Client: The target is the bacterial ribonuclease VapC.

Target sequence: MNILVYAFREDCKDHEQYHTWLIDRLRGDEPVGYNGVIDSNFVRIVTQPKIFQPPSEPETAFTFLRDVRSAPVSTLVQEGPRHWEIFERLCLKAGARANLVPDAYIAALAMENGATLYTADRGFARFPGLRRQHPLEDI

Starting minibinder: MRNIERYFRREDQVERLMLRWYEKRAGELETPEEVRRLEERVLRPLREYRRNGRDAEAYSWMRLIGV

Predicted complex (target, then binder):
Amino acid sequence: MNILVYAFREDCKDHEQYHTWLIDRLRGDEPVGYNGVIDSNFVRIVTQPKIFQPPSEPETAFTFLRDVRSAPVSTLVQEGPRHWEIFERLCLKAGARANLVPDAYIAALAMENGATLYTADRGFARFPGLRRQHPLEDI
Amino acid sequence: MRNIERYFRREDQVERLMLRWYEKRAGELETPEEVRRLEERVLRPLREYRRNGRDAEAYSWMRLIGV
Repeated sequence: MNILVYAFREDCKDHEQYHTWLIDRLRGDEPVGYNGVIDSNFVRIVTQPKIFQPPSEPETAFTFLRDVRSAPVSTLVQEGPRHWEIFERLCLKAGARANLVPDAYIAALAMENGATLYTADRGFARFPGLRRQHPLEDI
Repeated sequence: MRNIERYFRREDQVERLMLRWYEKRAGELETPEEVRRLEERVLRPLREYRRNGRDAEAYSWMRLIGV
């Protein structure tokens, strides 16, 4: 599950810890990256009535994202010239199919840009060379 | 962003992102001391990245959040 979802939805397990973690990162002095694929998936999840009851309103979800993206330490992380090559390599080496393909895409974003991917999803351990960290396990 | 911009290799993905982050942060600072500290916050990772052979896959200078 996307950690932005945990920090946003009060009915998620450990919500307050994820929210505090996120606020501390945004108020700190170290770079934080955001991306449209990650953020659009966030909106999809929190507005999904099969996942959340009641589902979030889109306006509320976009307001939350705007706060994250406008933080002084935040910057847009985008695909560069080598992203597609890394993405393909991850898919082939990790056997990423179907629902795992978007995860490989995001892993390649982190790897190309010198970023550590912060995630609570242990499935990202399947991608060789990806630097990853659980937000709450190093606190 | 003036003189420091010349240190960045714009064809390198990591260096281009470091520069973008610096430019955003620098636009929000008011004192020369704050700008100097920001420059060191960016130049130290830049030097480390270059010492590591500009291997973006083996280096981490920032956090990607939200997965």

Consultant: All structures and outcomes here are computed, not measured, with each effect inferred by comparing predicted interfaces.

Client: The first trial is L17G+E57K. Binder Leu17 rests on target Asn113, while binder Glu57 touches target Ile86 and Met111 and forms a salt bridge with Arg89. Is this variant worse at binding than the starting design?

Consultant: Yes, it is predicted to be worse. Gly17 makes no lasting contact, and Lys57 keeps only target Met111. Lost packing and a reversed charge near target Arg89 could both contribute.

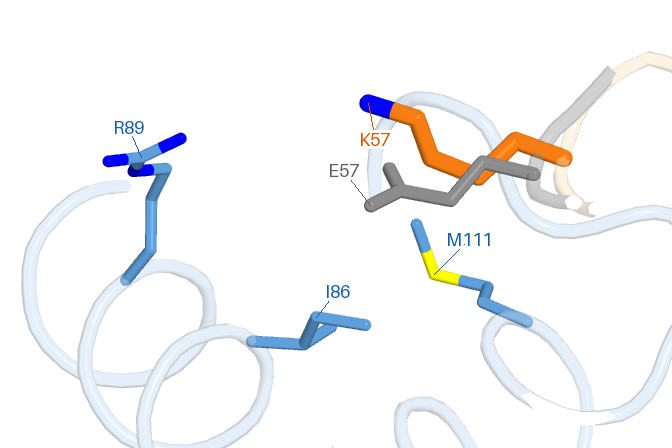
E57K beside target Ile86, Arg89 and Met111, with the old side chain gray, the new one orange and target residues blue. These views use one predicted model apiece and draw its polar contacts as dashes; the discussion ignores those that don't recur across predictions.

Client: In the binder's loops, Ala56 touches target Glu112, and the Gly66 backbone hydrogen-bonds to target Asn2. Does A56S+G66L damage the interface?

Consultant: Yes, predicted binding suffers. Ser56 adds hydrogen bonds to the target backbone, and Leu66 reaches target Ile38 and Tyr118. However, binder Ile65 loses its backbone bond to target Gly33, so replacing the flexible glycine may disturb the adjoining strand.

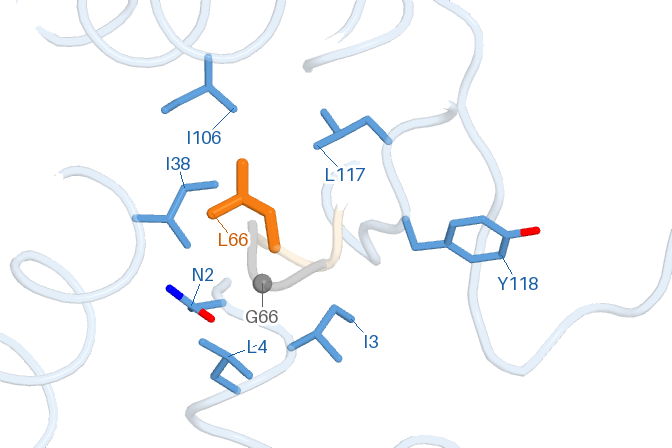
G66L with target Asn2, Ile38 and Tyr118.

Client: Binder Lys24, in the first helix, hydrogen-bonds to the backbone of target Arg69, Ala71 and Ser74. Binder Tyr59 only grazes target Gly114, Ala115 and Arg131. Does K24M+Y59Q bring stronger binding?

Consultant: No, predicted binding weakens greatly, and no reliable complex emerges. Methionine cannot donate lysine's hydrogen bonds, a plausible cause, though Y59Q may share the blame.

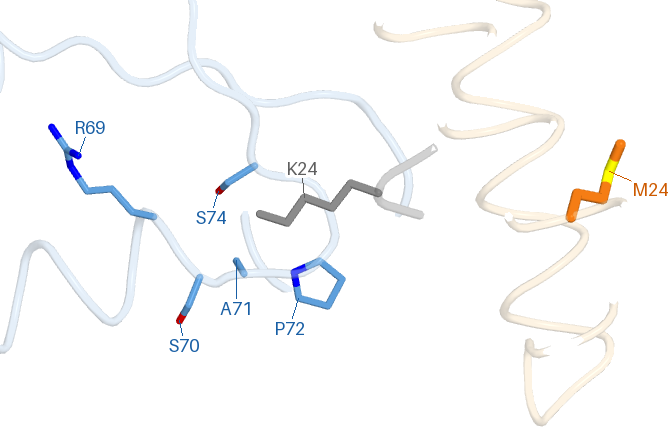
K24M overlaid on the earlier pose, near target Arg69, Ala71 and Ser74.

Client: L17Q+K24R changes the binder leucine on target Asn113 and that same backbone-binding lysine. Is the interaction likely to be reinforced?

Consultant: No, it is likely undermined. Gln17 gains a bond to the backbone of target Leu76, but Arg24 misses target Ala71 and Pro72, and binder Ile65 again loses its bond to target Gly33. Positive charge alone may not replace lysine's fit.

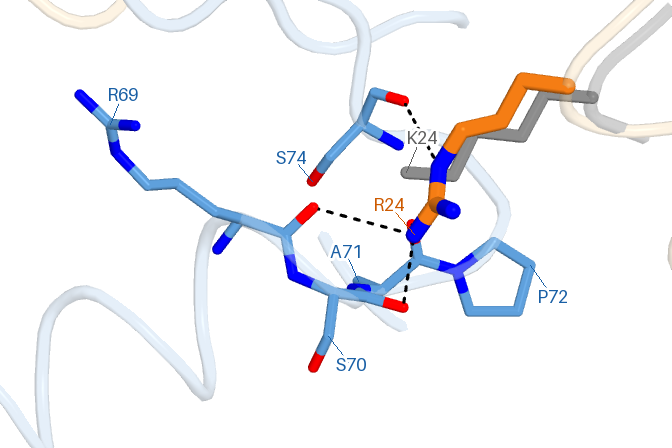
K24R with target Arg69, Ala71, Pro72 and Ser74.

Client: Binder Arg25 lies against target Pro72 and Val73. Leu64, on the binder's strand, sits among target Ile38, Val77, Leu109, Ala110 and Leu117. Should we expect R25Y+L64H to improve the binder?

Consultant: No, expect a steep decline, with no dependable pose predicted. Polar histidine probably suits that hydrophobic pocket poorly, although the tyrosine's effect cannot be separated.

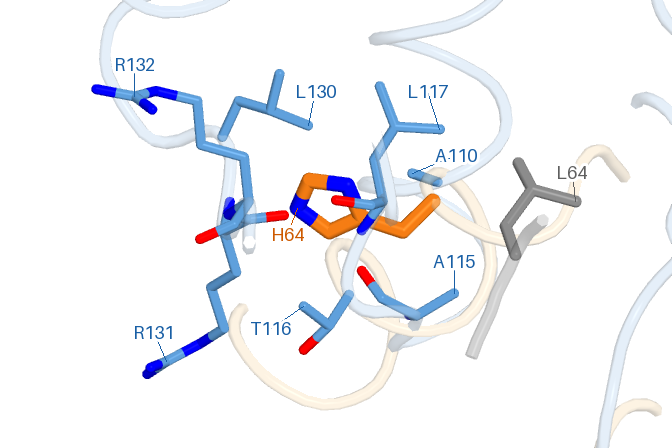
L64H overlaid on the earlier pose, near target Ala110, Thr116 and Leu117.

Client: R63K+L64F changes that pocket leucine and binder Arg63, which forms a salt bridge with target Glu30 but lies near target Arg25. Is it worse than the running best?

Consultant: No, it is predicted to bind better, and becomes the running best. Phe64 keeps the pocket contacts and adds target Tyr34 and Asn35. Lys63 keeps the salt bridge and still touches target Arg25, apparently without the close approach of like charges. Fuller packing, less repulsion or both may explain the gain.

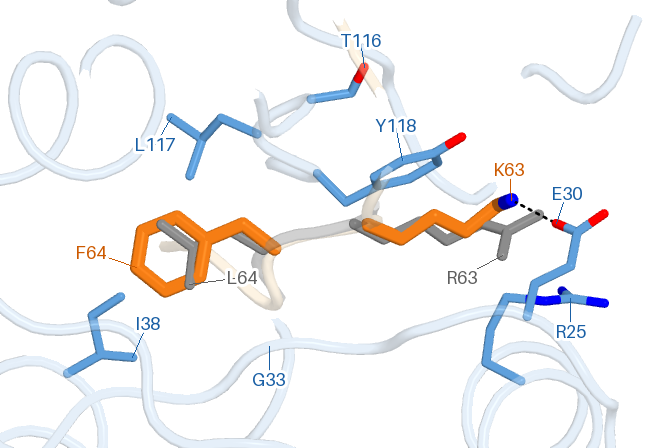
R63K+L64F with target Arg25, Glu30, Ile38 and Leu117.

Client: Binder Ser60 hydrogen-bonds to target Thr116, while binder Tyr59 merely brushes the surface nearby. Would Y59N+S60L harm the interface?

Consultant: Yes, predicted binding suffers badly. Asn59 finds no stable partner, and Leu60 trades those hydrogen bonds for packing on target Ala115 and Arg131. Position 60 may need a polar group.

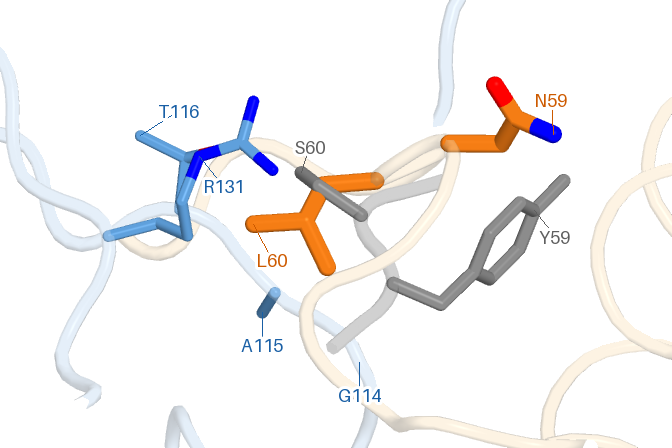
Y59N+S60L with target Gly114, Ala115, Thr116 and Arg131.

Client: Binder Leu17 now touches target Thr75 as well as Asn113, and binder Lys24 also bonds to the side chain of target Ser74. Does L17I+K24T strengthen binding?

Consultant: No, modelled binding is far weaker. Ile17 keeps only target Asn113, Thr24 loses steady contact, and neighboring helix residues lose packing on target Pro72 and Val73. Threonine is probably too short to anchor this helix.

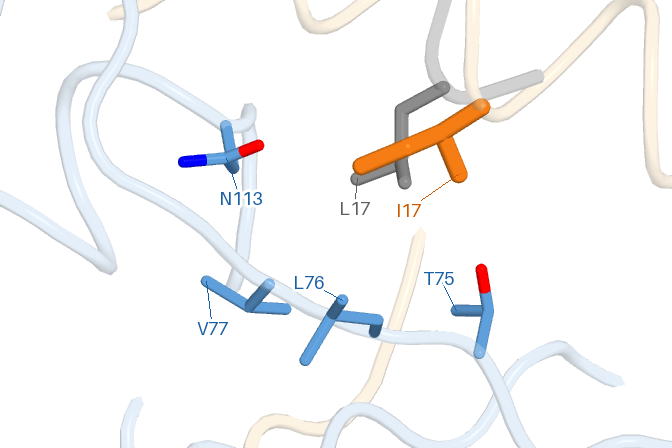
L17I with target Thr75 and Asn113.

Client: Binder Trp21 packs against target Pro31, Val73 and Thr75 and hydrogen-bonds to the Val73 backbone. Arg41, in the binder's second helix, touches target Asp29. Is W21I+R41N likely to reinforce the interaction?

Consultant: No, it likely undermines it. Ile21 loses target Val73 entirely, and Asn41 hardly reaches target Asp29. Tryptophan's breadth and ring NH may both matter, though the substitutions are not tested apart.

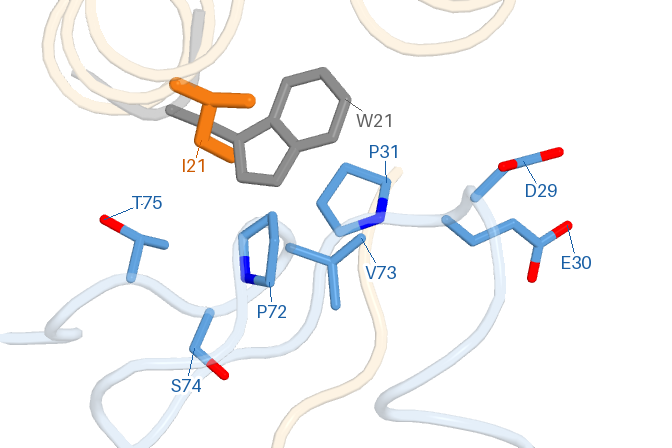
W21I with target Pro31, Val73 and Thr75.

Client: Binder Arg16 skims target Pro81. Binder Arg25 touches target Pro72 and Val73 and now pairs with Asp29. Should we expect improvement from R16L+R25K?

Consultant: No, expect no meaningful change, so the running best stays. Leu16 has no persistent contact, and Lys25 preserves the packing and salt bridge. Little seems to have been given up.

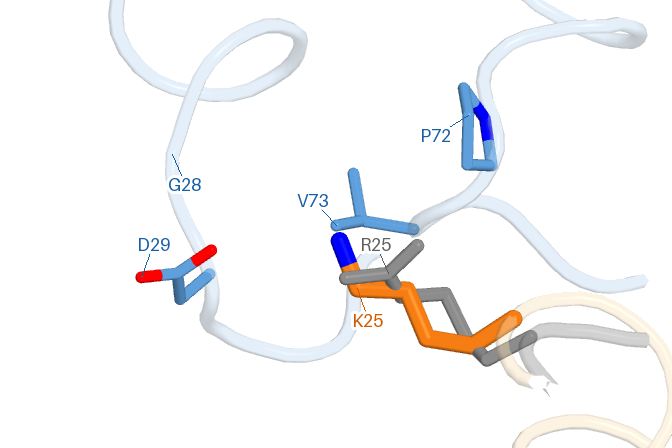
R25K with target Asp29, Pro72 and Val73.

Client: L17R+E57R replaces the binder leucine on target Thr75 and Asn113 and the binder glutamate paired with target Arg89. Is that worse at binding?

Consultant: Yes, it is predicted to be far worse, with no trustworthy pose. As with Lys57, a positive charge would face target Arg89. Both trials also replace binder Leu17, however, so repulsion is only a candidate explanation.

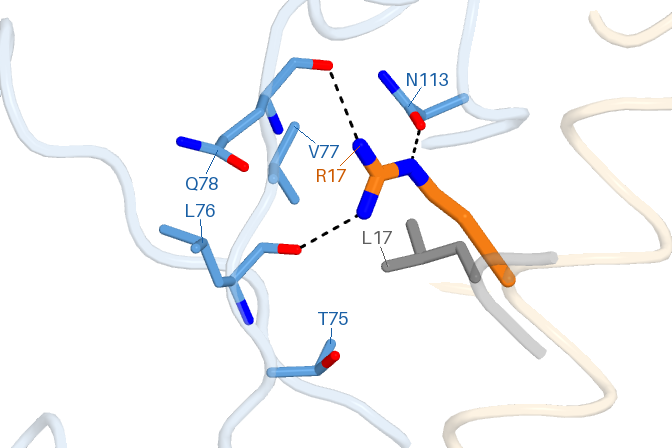
L17R with target Thr75, Leu76 and Asn113.

Client: Binder Pro45, in the second helix, has no steady target contact, and binder Tyr59 has only glancing ones around target Gly114. Does P45Y+Y59T damage the interface?

Consultant: No, it likely benefits binding, and both substitutions join the running best. Tyr45 reaches target Pro31, and Thr59 settles against target Gly114, although binder Arg25 loses its salt bridge. The added packing may be responsible, and removing a proline might also steady the helix.

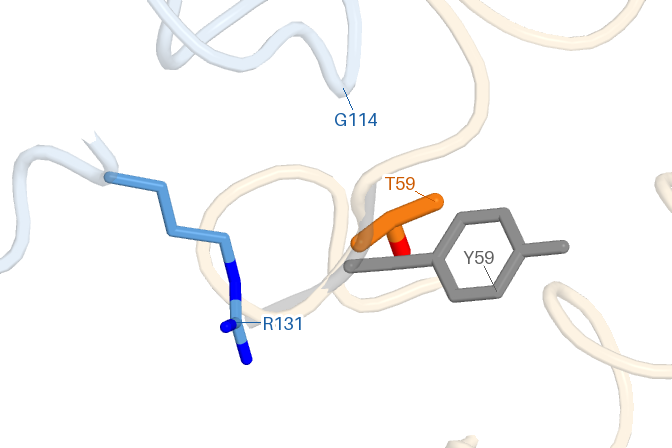
Y59T with target Gly114 and Arg131.

Client: Binder Glu28 touches target Pro72. Ile65, on the binder's strand, packs against target Ile3, Leu4, Trp21 and Val32. Does E28S+I65L bring stronger binding?

Consultant: Yes, stronger binding is predicted, making this the running best. Ser28 still touches target Pro72. Leu65 exchanges target Ile3 and Leu4 for Leu22, and binder Gly66 regains a backbone bond with target Tyr118. The strand may sit better, but the contacts do not clearly explain the gain.

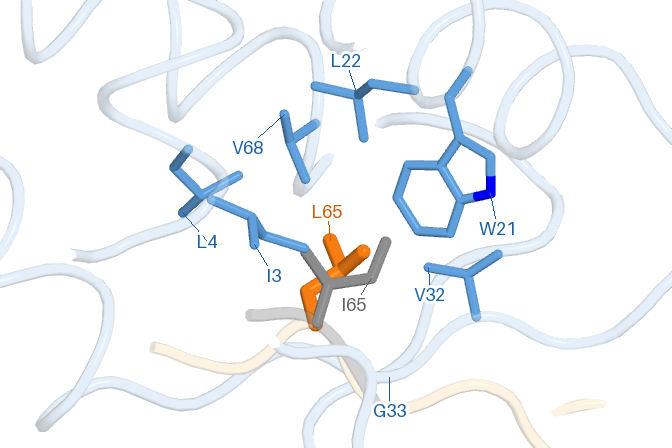
I65L with target Ile3, Leu4, Trp21, Leu22 and Val32.

Client: Binder Ser60 bonds to target Thr116, and the binder's terminal Val67 packs on target Ile38 and Phe124. Is S60D+V67I likely to reinforce the interaction?

Consultant: No, it is likely left as is, and neither substitution is kept. Asp60 retains the hydrogen bond and adds a salt bridge with target Arg131, while Ile67 adds target Asn2, Ile106 and Ala120. Binder Lys63 loses a hydrogen bond to target Tyr118, but why the additions bring no benefit is unclear.

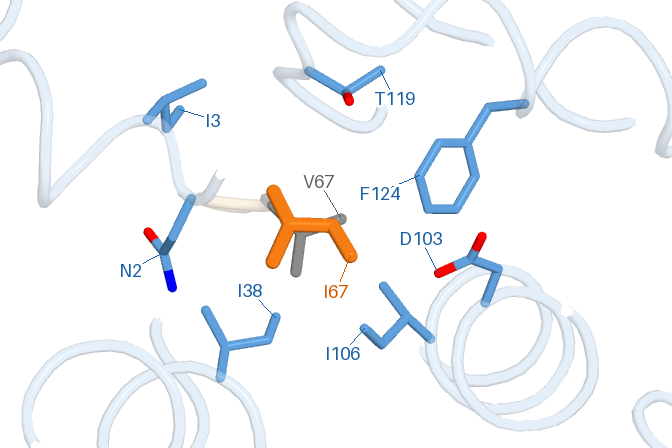
V67I with target Asn2, Ile38, Ile106 and Phe124.

Client: Binder Arg16 still only grazes target Pro81, and binder Arg25 rests on target Pro72 and Val73. Should R16K+R25K improve the binder?

Consultant: No, expect about the same binding, so the running best stands. Lys16 makes no lasting contact, and Lys25 packs as arginine does, suggesting that either long side chain serves there.

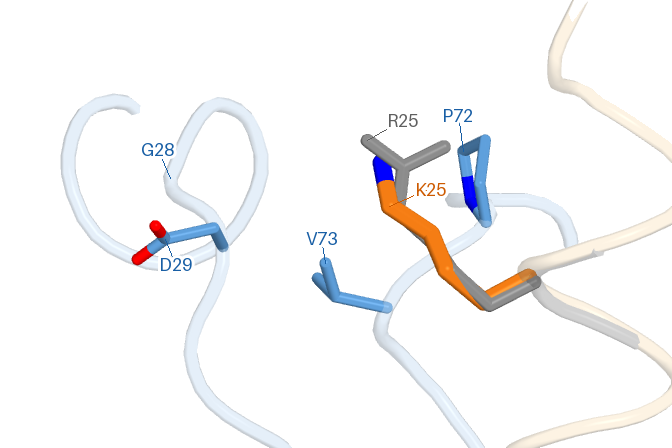
R25K with target Asp29, Pro72 and Val73.

Client: Binder Arg41 touches target Asp29, and binder Phe64 fills the pocket around target Ile38, Leu109 and Leu117. Is R41Y+F64Y worse than the running best?

Consultant: Yes, it is predicted to be much worse. Tyr41 shifts to target Pro31, and Tyr64 keeps the pocket contacts apart from target Tyr34. Burying a hydroxyl among hydrophobic residues may be costly, consistent with the histidine trial, though R41Y could also contribute.

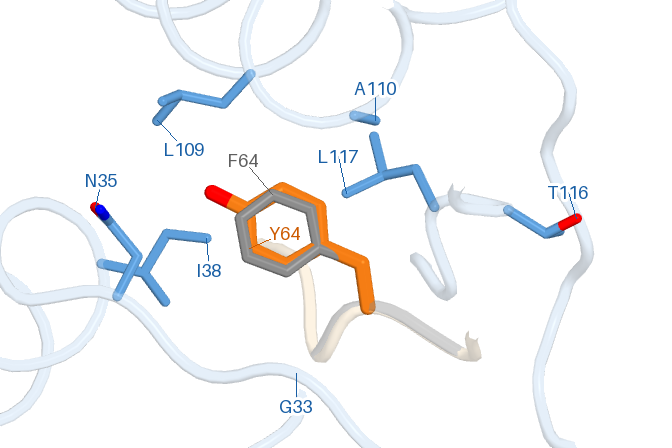
F64Y with target Ile38, Leu109, Ala110 and Leu117.

Client: Which design is best overall?

Consultant: The one carrying E28S+P45Y+Y59T+R63K+L64F+I65L. It has a confidently modelled interface and is predicted to bind far better than the start.

Final sequence: MRNIERYFRREDQVERLMLRWYEKRAGSLETPEEVRRLEERVLRYLREYRRNGRDAEATSWMKFLGV

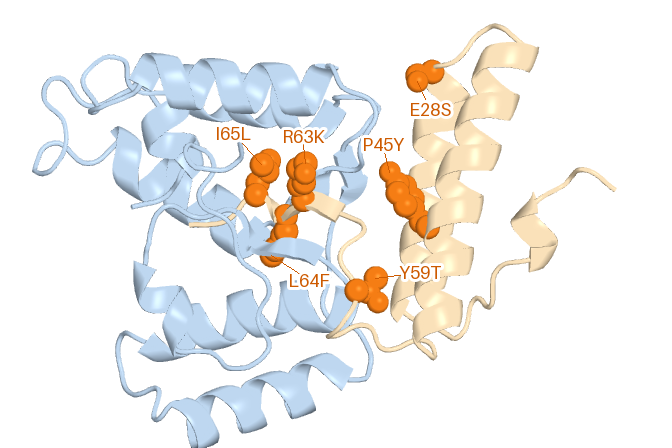
The final complex, with the target pale blue, the binder pale orange and side chains that differ from the start as orange spheres.

Client: What does this target want from a binder?

Consultant: The predictions favor a strand at binder positions 62 to 65 whose backbone pairs with target Pro31, Gly33, Thr116 and Tyr118. On that strand, they favor lysine at 63 near target Glu30, phenylalanine at 64 in the hydrophobic pocket, and leucine at 65 against target Trp21, Leu22 and Val32.

In the binder's first helix, they favor Leu17 and Trp21 for packing and Lys24 for bonding to the target backbone, while position 16 is tolerant and 25 accepts lysine or arginine. Elsewhere in the binder, they favor Tyr45 on target Pro31, Glu57 opposite target Arg89, Thr59 on target Gly114, and serine or aspartate at 60 for target Thr116.

They disfavor polar rings at 64, positive charge at 57, leucine at 60 or 66, and the replacements tried at 17, 21 and 24. Because substitutions come in pairs, each single-position preference remains an inference.